Designing a minibinder for a tRNA adenosine deaminase-associated protein

A surface that mixes acidic side chains, exposed backbone and nonpolar patches poses a chemical problem: a binder must cover hydrophobic groups without leaving polar ones buried and unpaired. The site considered here, on a tRNA adenosine deaminase-associated protein from Actinomycetes, is such a surface. All structures and effects on binding described below come from computation, not experiment.

Target sequence: MSYFAVAAGREGDEWDAVEVDLDGVSDVEDAAEVMREAFPDADLTLLFVDADDEYLTVMRLDEGDGLRTFGSDAEYASQSRLGEALLGDLEPEDTDEIDTEDEESISARPTELDAEPVGEADVLGDLGVNGATLLALCAKEGMMPSDVVSEVAQALGFAEVLESATGA

Starting minibinder, 83 residues: NDYSKDRTWQFRMEDGKIYVELVDKDGNEVIEIAALERNPDTGKITIVYLALGDDDGLDFDEKDKYLLNKYIRYAIAILKALN

Structure prediction before any mutation:
């Protein structure tokens, strides 16, 4: 499994970004510590994990605390150690509220993989990327996780520091 | 079947519903695949329309079925997030 992880920290109105190493991360608390060490003075710290070019994990700390997590594909993530470490304790979206007048509608689909979002889709909502927008970006055909991160960085105002941190 | 071969999947929001669609690359031909809505009184999400295979002239292969399921699950999540 391969991944690319970048942390973005905001102090006041200034953003900075740095690629981070998640080797050795075994749970969400380990990831939170990596985020704190990357930006110990930040008012807001975000972590973006692009795993296998297949799914995105977004994690957030406010003043180094209050960890919030969103994952774009919990089923795919469950197939790797890192994905299980970051998303394994999150509940999938509840689908038992679905009312199907055709009893074969959903249950007739033969799928072994569900591209299932988990966690807090509204993780960036107060920053200008509401949960519906984040979900739509993650589901948009042709969008790689890195494209989603770029769109988010542009919307939040740190696209240049992100590009400097990832483009070398 | 190649319904999705020259088309892309998309969402369209209209009148409190979310539509899952296949659209040609020029945006001129739209195939409605599913429509979902959230009942404002109960919060229950209903699939009000779903195209299924041969009955609707659609013959989805396994990749198409995977993508349909993905888009249905994301549509549900989006409707919940809009509340």
């Amino acid at each position: 499994m391969s991944y690319f992880a970048v942390a973005a920290g905001r102090e006041g109105d200034e953003w900075d970004a740095v690629e981070v190493d998640l080797d050795g991360v075994s749970d969400v608390e380990d990831a939170a510590e990596v985020m704190r060490e990357a930006f110990p003075d930040a008012d807001l710290t975000l972590l973006f994990v692009d795993a296998d070019d297949e799914y995105l994990t977004v994690m957030r700390l406010d003043e180094g605390d209050g960890l919030r997590t969103f994952g774009s594909d919990a089923e795919y993530a469950s197939q790797s150690r890192l994905g299980e470490a970051l998303l394994g304790d999150l509940e999938p979206e509840d689908t038992d509220e679905i009312d199907t007048e055709d009893e074969e509608s959903i249950s007739a689909r033969p799928t072994e993989l569900d591209a299932e979002p988990v966690g807090e889709a509204d993780v960036l909502g107060d920053l200008g990327v509401n949960g519906a927008t984040l979900l739509a970006l993650c589901a948009k055909e042709g969008m790689m996780p890195s494209d989603v991160v770029s769109e988010v960085a542009q919307a939040l105002g740190f696209a240049e520091v992100l590009e400097s941190a990832t483009g070398a | 079947n190649d319904y999705s071969k020259d088309r892309t999947w998309q969402f369209r929001m209209e009148d409190g519903k979310i539509y899952v669609e296949l659209v040609d690359k020029d945006g001129n031909e739209v195939i409605e695949i599913a429509a979902l809505e959230r009942n404002p009184d109960t919060g229950k999400i209903t699939i009000v329309y779903l195209a299924l295979g041969d009955d609707d002239g659609l013959d989805f292969d396994e990749k198409d079925k995977y993508l349909l399921n993905k888009y249905i699950r994301y549509a549900i999540a989006i409707l919940k997030a809009l509340n």

Each candidate carries mutations in the binder and is compared with the parent sequence, meaning the best design up to that point.

What does L50V do to a loop leucine that rests against the target's Ser105? Predicted binding is about the same, and the mutation is not kept. Val50 has no lasting contact, but the binder shifts and its Ile47 forms a backbone hydrogen bond with target Glu101, which may offset the loss.

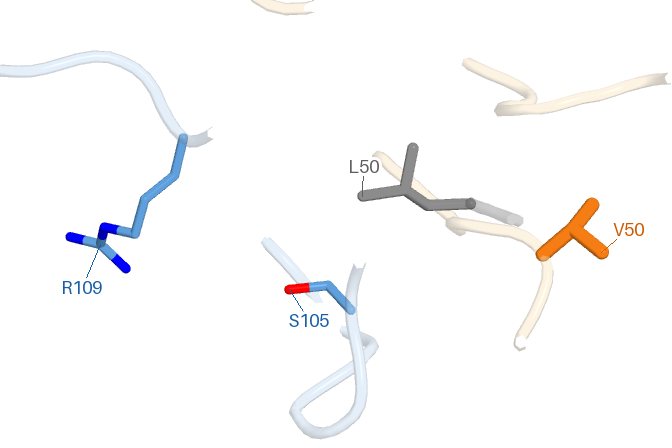
L50V near target Ser105 and Arg109, with the old side chain in gray, the new one in orange and target residues in blue. The close-ups each come from a single predicted structure, whose polar contacts are dashed; some don't hold up in repeat predictions, and the text doesn't count them.

How does A81V affect a helix position that touches target Gly131? The modelled interface improves, and this candidate becomes the parent sequence. Val81 reaches both Gly131 and Ala132 on a target helix. The extra nonpolar coverage probably outweighs losses elsewhere, including the salt bridge from binder Arg73 to target Asp114.

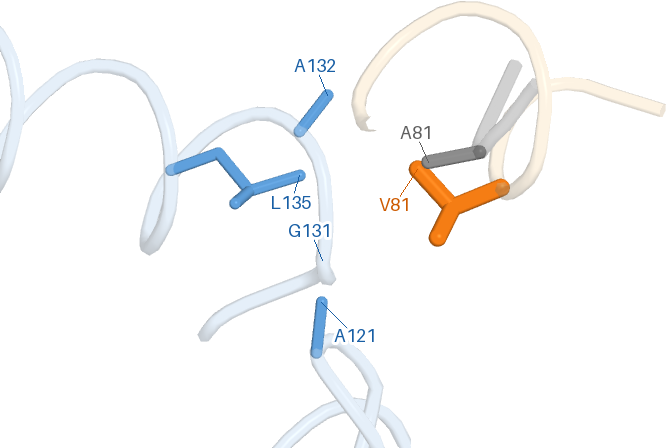
A81V beside target Gly131, Ala132 and Leu135.

Tyr74, on the binder's helix, hydrogen-bonds to the backbone of target Ser72 and lies against Pro117, Leu135, Cys138 and Ala139. What follows from Y74I? The candidate is predicted to bind far worse and is dropped. It cannot be placed reliably on the target, perhaps because a short, branched side chain cannot span the patch that the ring covers.

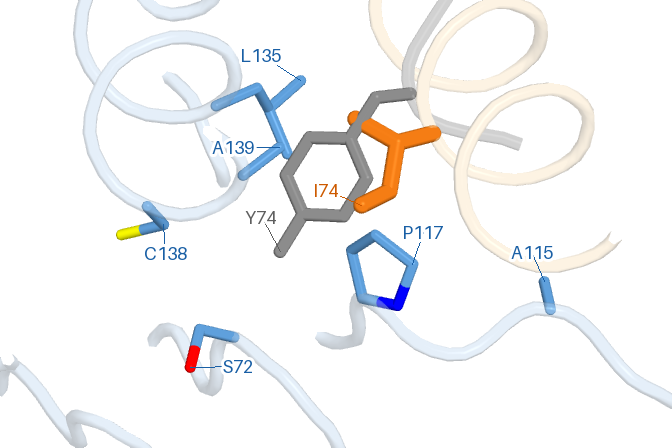
Y74I among target Ser72, Pro117, Leu135, Cys138 and Ala139.

What if Y74R replaces the same ring with a long, charged side chain? This is predicted to impair binding severely, so Tyr74 stays. Again no dependable binding geometry emerges. Length alone seems insufficient, and burying a charge against this largely nonpolar patch is likely to be costly.

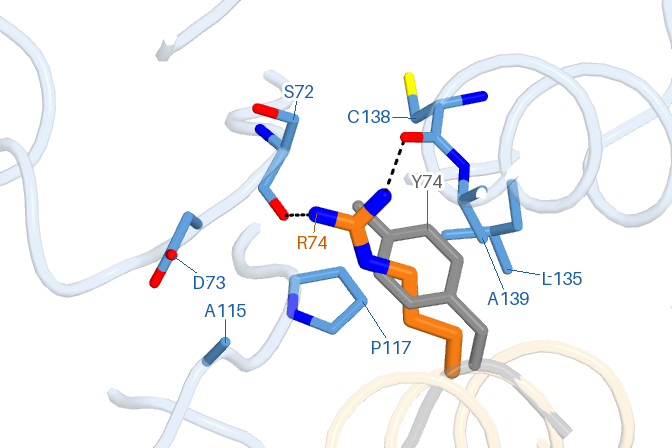
Y74R with target Ser72, Asp73, Pro117 and Leu135.

In the parent sequence, helix residue Ile76 contacts target Thr95. How does I76N fare? The modelled interface deteriorates, and isoleucine is retained. Asn76 sits against target Ile98, while binder Lys80 loses contact with target Glu93. A polar amide is plausibly a poor partner for that hydrocarbon side chain.

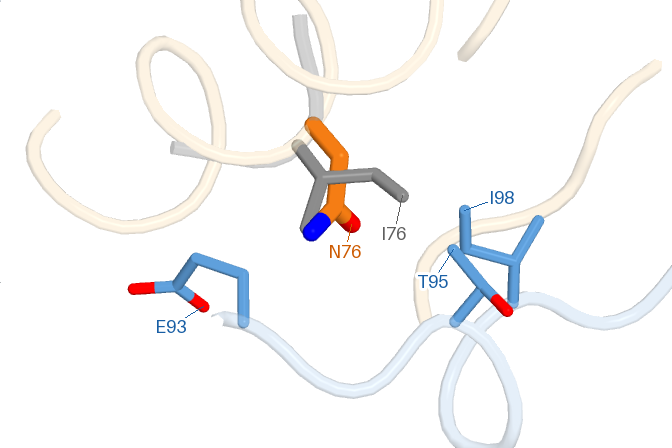
I76N near target Glu93, Thr95 and Ile98.

Phe11, on the binder's first strand, leans on target Ala139. What is the effect of F11L? The candidate is predicted to bind worse and is set aside. Leu11 only grazes Ala139, and binder Lys70 loses its contact with that alanine. The ring's reach appears to matter more than the backbone hydrogen bonds gained elsewhere.

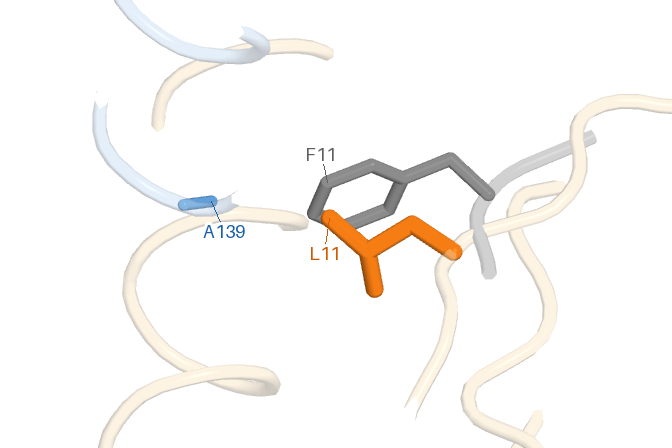
F11L next to target Ala139.

What happens when L67M alters a helix leucine lying against target Glu141? The mutation is predicted to improve binding and joins A81V in the parent sequence. Met67 keeps the same partner, while binder Ile45 gains backbone hydrogen bonds to target Glu97 and Asp99. The flexible, unbranched methionine may let the binder settle better, though its own contacts do not explain the gain.

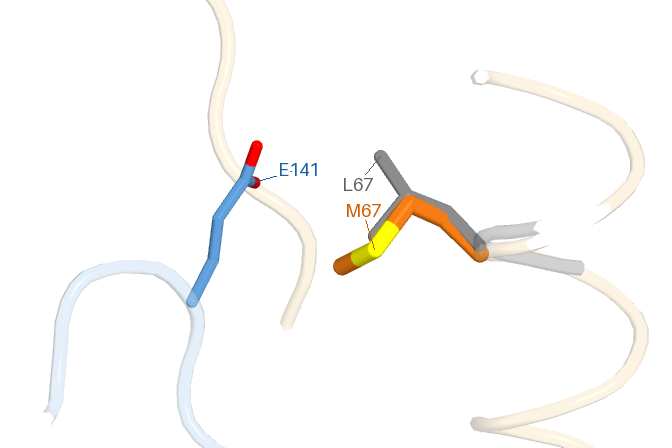
L67M beside target Glu141.

Binder Tyr74 still bonds to target Ser72 and covers the patch around Leu135. What comes of removing its hydroxyl with Y74F? The modelled interface is about as good as before, and the parent sequence stands. Phe74 loses the hydrogen bond but touches all the same residues, suggesting that the ring supplies most of this position's value.

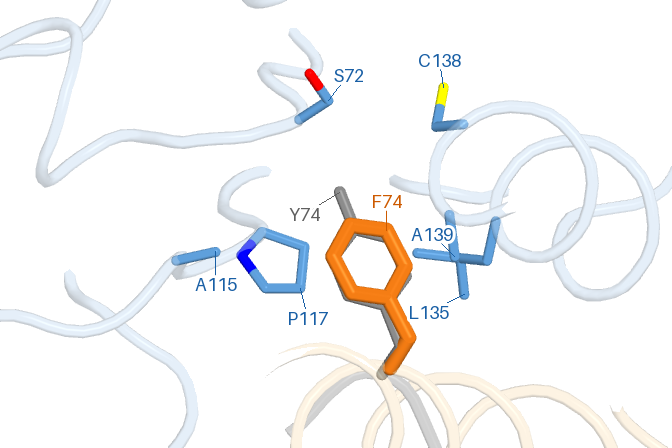
Y74F among target Ser72, Pro117, Leu135, Cys138 and Ala139.

On the binder's fourth strand, Lys44 touches target Glu97 and Asp99, while Ile47 contacts target Ile98, Thr100 and Ile106 and pairs with the Asp99 backbone. What do K44H and I47T do together? Predicted binding hardly changes, and neither is kept. His44 only brushes its partners; Thr47 gives up the packing but bonds to the backbones of both Asp99 and Glu101. Gains and losses may cancel, though the two mutations cannot be judged separately.

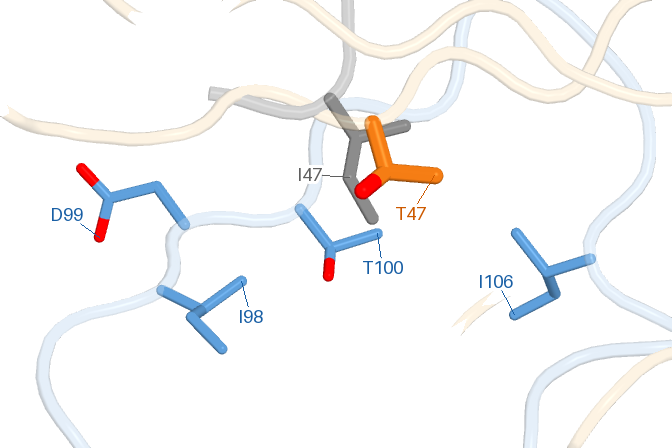
I47T alongside target Ile98, Asp99, Thr100 and Ile106.

In the binder's helix, Glu62 has no persistent partner and Lys70 meets target Ala115 and Ala139. How does the charge-preserving pair E62D and K70R perform? It is predicted to impair binding and is discarded. Asp62 remains out of contact, while Arg70 keeps both alanines and adds hydrogen bonds to the backbone of target Cys138 and Ala139. These contacts do not explain the decline; aspartate's weaker preference for helices is one possible cause.

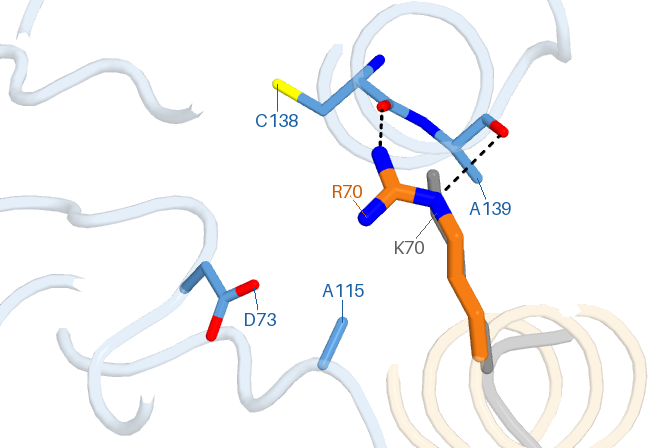
K70R near target Asp73, Ala115, Cys138 and Ala139.

The binder's strand residue Ile45 pairs with the backbone of target Glu97 and Asp99, and its helix residue Ile72 lightly touches target Ile106. What results from I45F with I72A? The modelled interface deteriorates sharply, and neither is adopted. The binder moves, and neither new residue holds a target contact. The altered side-chain sizes may disturb how strand and helix are presented, but either mutation could be responsible.

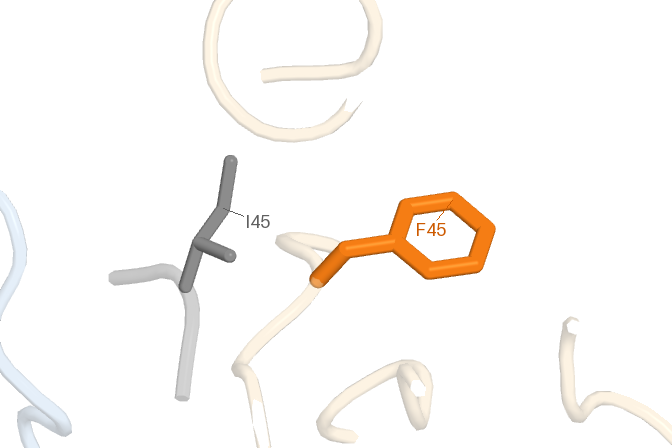
I45F, with the old binder superimposed on the new pose and no target residue near enough to draw.

Binder Ile47 still contacts target Ile98, Thr100 and Ile106, while Lys63 in the binder's helix just reaches target Glu141. What do I47V and K63Y bring? The candidate is predicted to bind better and becomes the parent sequence. Val47 loses the packing but keeps its backbone bond to target Asp99 and adds one to Glu101, and Tyr63 hydrogen-bonds to Glu141. Extended strand pairing, the new side-chain bond or both could account for the gain.

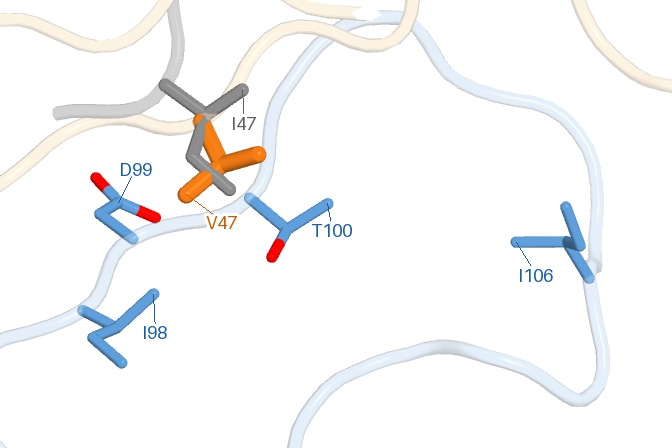
I47V alongside target Ile98, Asp99, Thr100 and Ile106.

Lys65, in the binder's helix, makes only glancing contact with target Ser107. What does K65A do? The modelled interface deteriorates, so lysine stays. Ala65 has no stable partner, and binder Ile45, Tyr49 and Leu68 lose interactions with target Glu97, Ile106 and Ala108, respectively. The lysine may therefore support the interface indirectly.

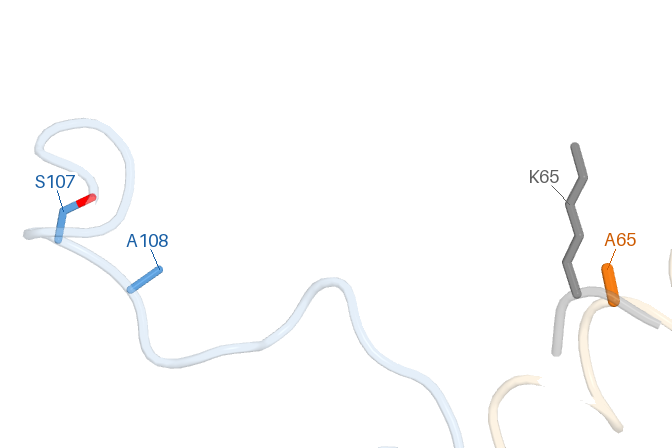
K65A near target Ser107 and Ala108.

Binder Tyr66 skims target Asp73, and Tyr74, farther along the helix, covers its nonpolar patch. How do Y66P and Y74V fare together? They are predicted to impair binding greatly and are not carried forward. The binder shifts, Pro66 grazes target Leu113 and Asp114, and Val74 retains only target Leu135 and Ala139. Proline probably strains the helix and valine covers less surface, but their shares of the loss are unknown.

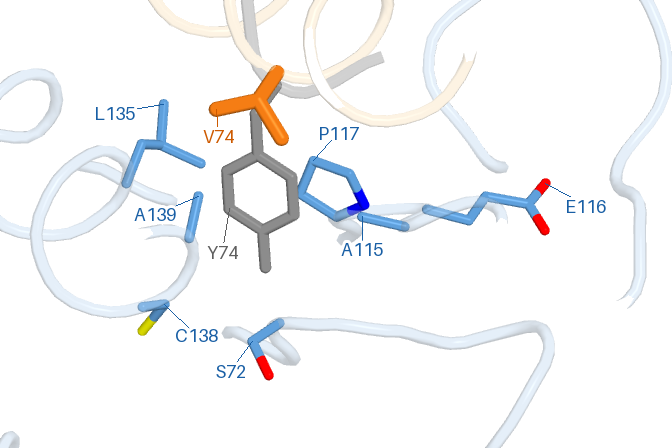
Y74V with target Ser72, Pro117, Leu135, Cys138 and Ala139.

With Val47 and Tyr63 now in the binder, and Tyr74 holding the same partners as before, what does Y74F do? Predicted binding is essentially unchanged, and tyrosine is kept. Phe74 lets go of target Ser72 but still covers Pro117, Leu135, Cys138 and Ala139, again suggesting that the hydroxyl is dispensable.

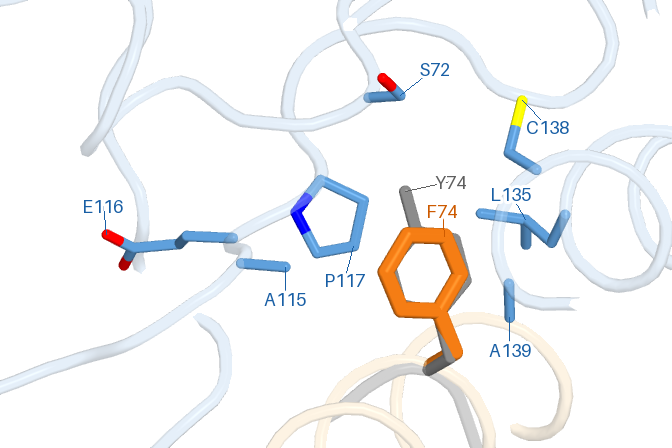
Y74F surrounded by target Ser72, Pro117, Leu135, Cys138 and Ala139.

The best design overall combines I47V, K63Y, L67M and A81V. It is predicted to bind far better than the starting design, and its interface is modelled with confidence.

Final sequence: NDYSKDRTWQFRMEDGKIYVELVDKDGNEVIEIAALERNPDTGKITVVYLALGDDDGLDFDEYDKYMLNKYIRYAIAILKVLN

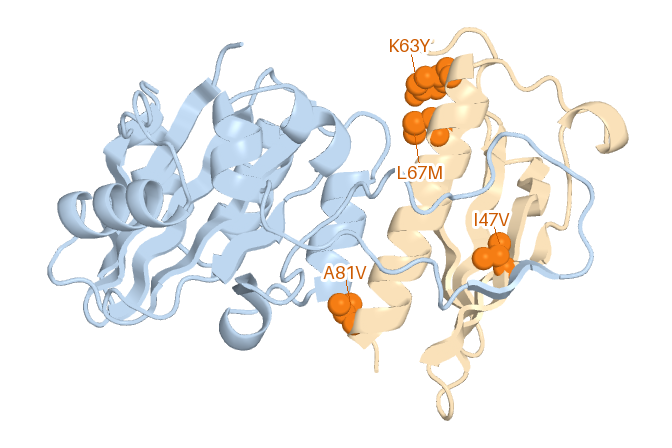
The final complex, with the target in pale blue, the binder in pale orange and the side chains changed by I47V, K63Y, L67M and A81V as orange spheres.

The predictions favor a binder helix that covers the target's nonpolar patch with an aromatic ring at position 74, either tyrosine or phenylalanine. Nearby, they prefer valine to alanine at binder position 81, against target Gly131 and Ala132, and phenylalanine to leucine at 11, against target Ala139. Around target Glu141 they favor methionine at 67 and possibly a hydrogen-bonding tyrosine at 63, tested only together with I47V. Along the target's acidic stretch from Glu97 to Glu101, binder positions 45 and 47 pair through their backbones and carry β-branched side chains in the best design, while nonpolar Ile76 covers target Ile98.

The same predictions argue against branched aliphatic or charged replacements for the ring at 74, a polar amide at 76, and trimming Lys65 to alanine. Less certainly, because the mutations come in pairs, they disfavor proline within the helix, I45F with I72A, and E62D with K70R.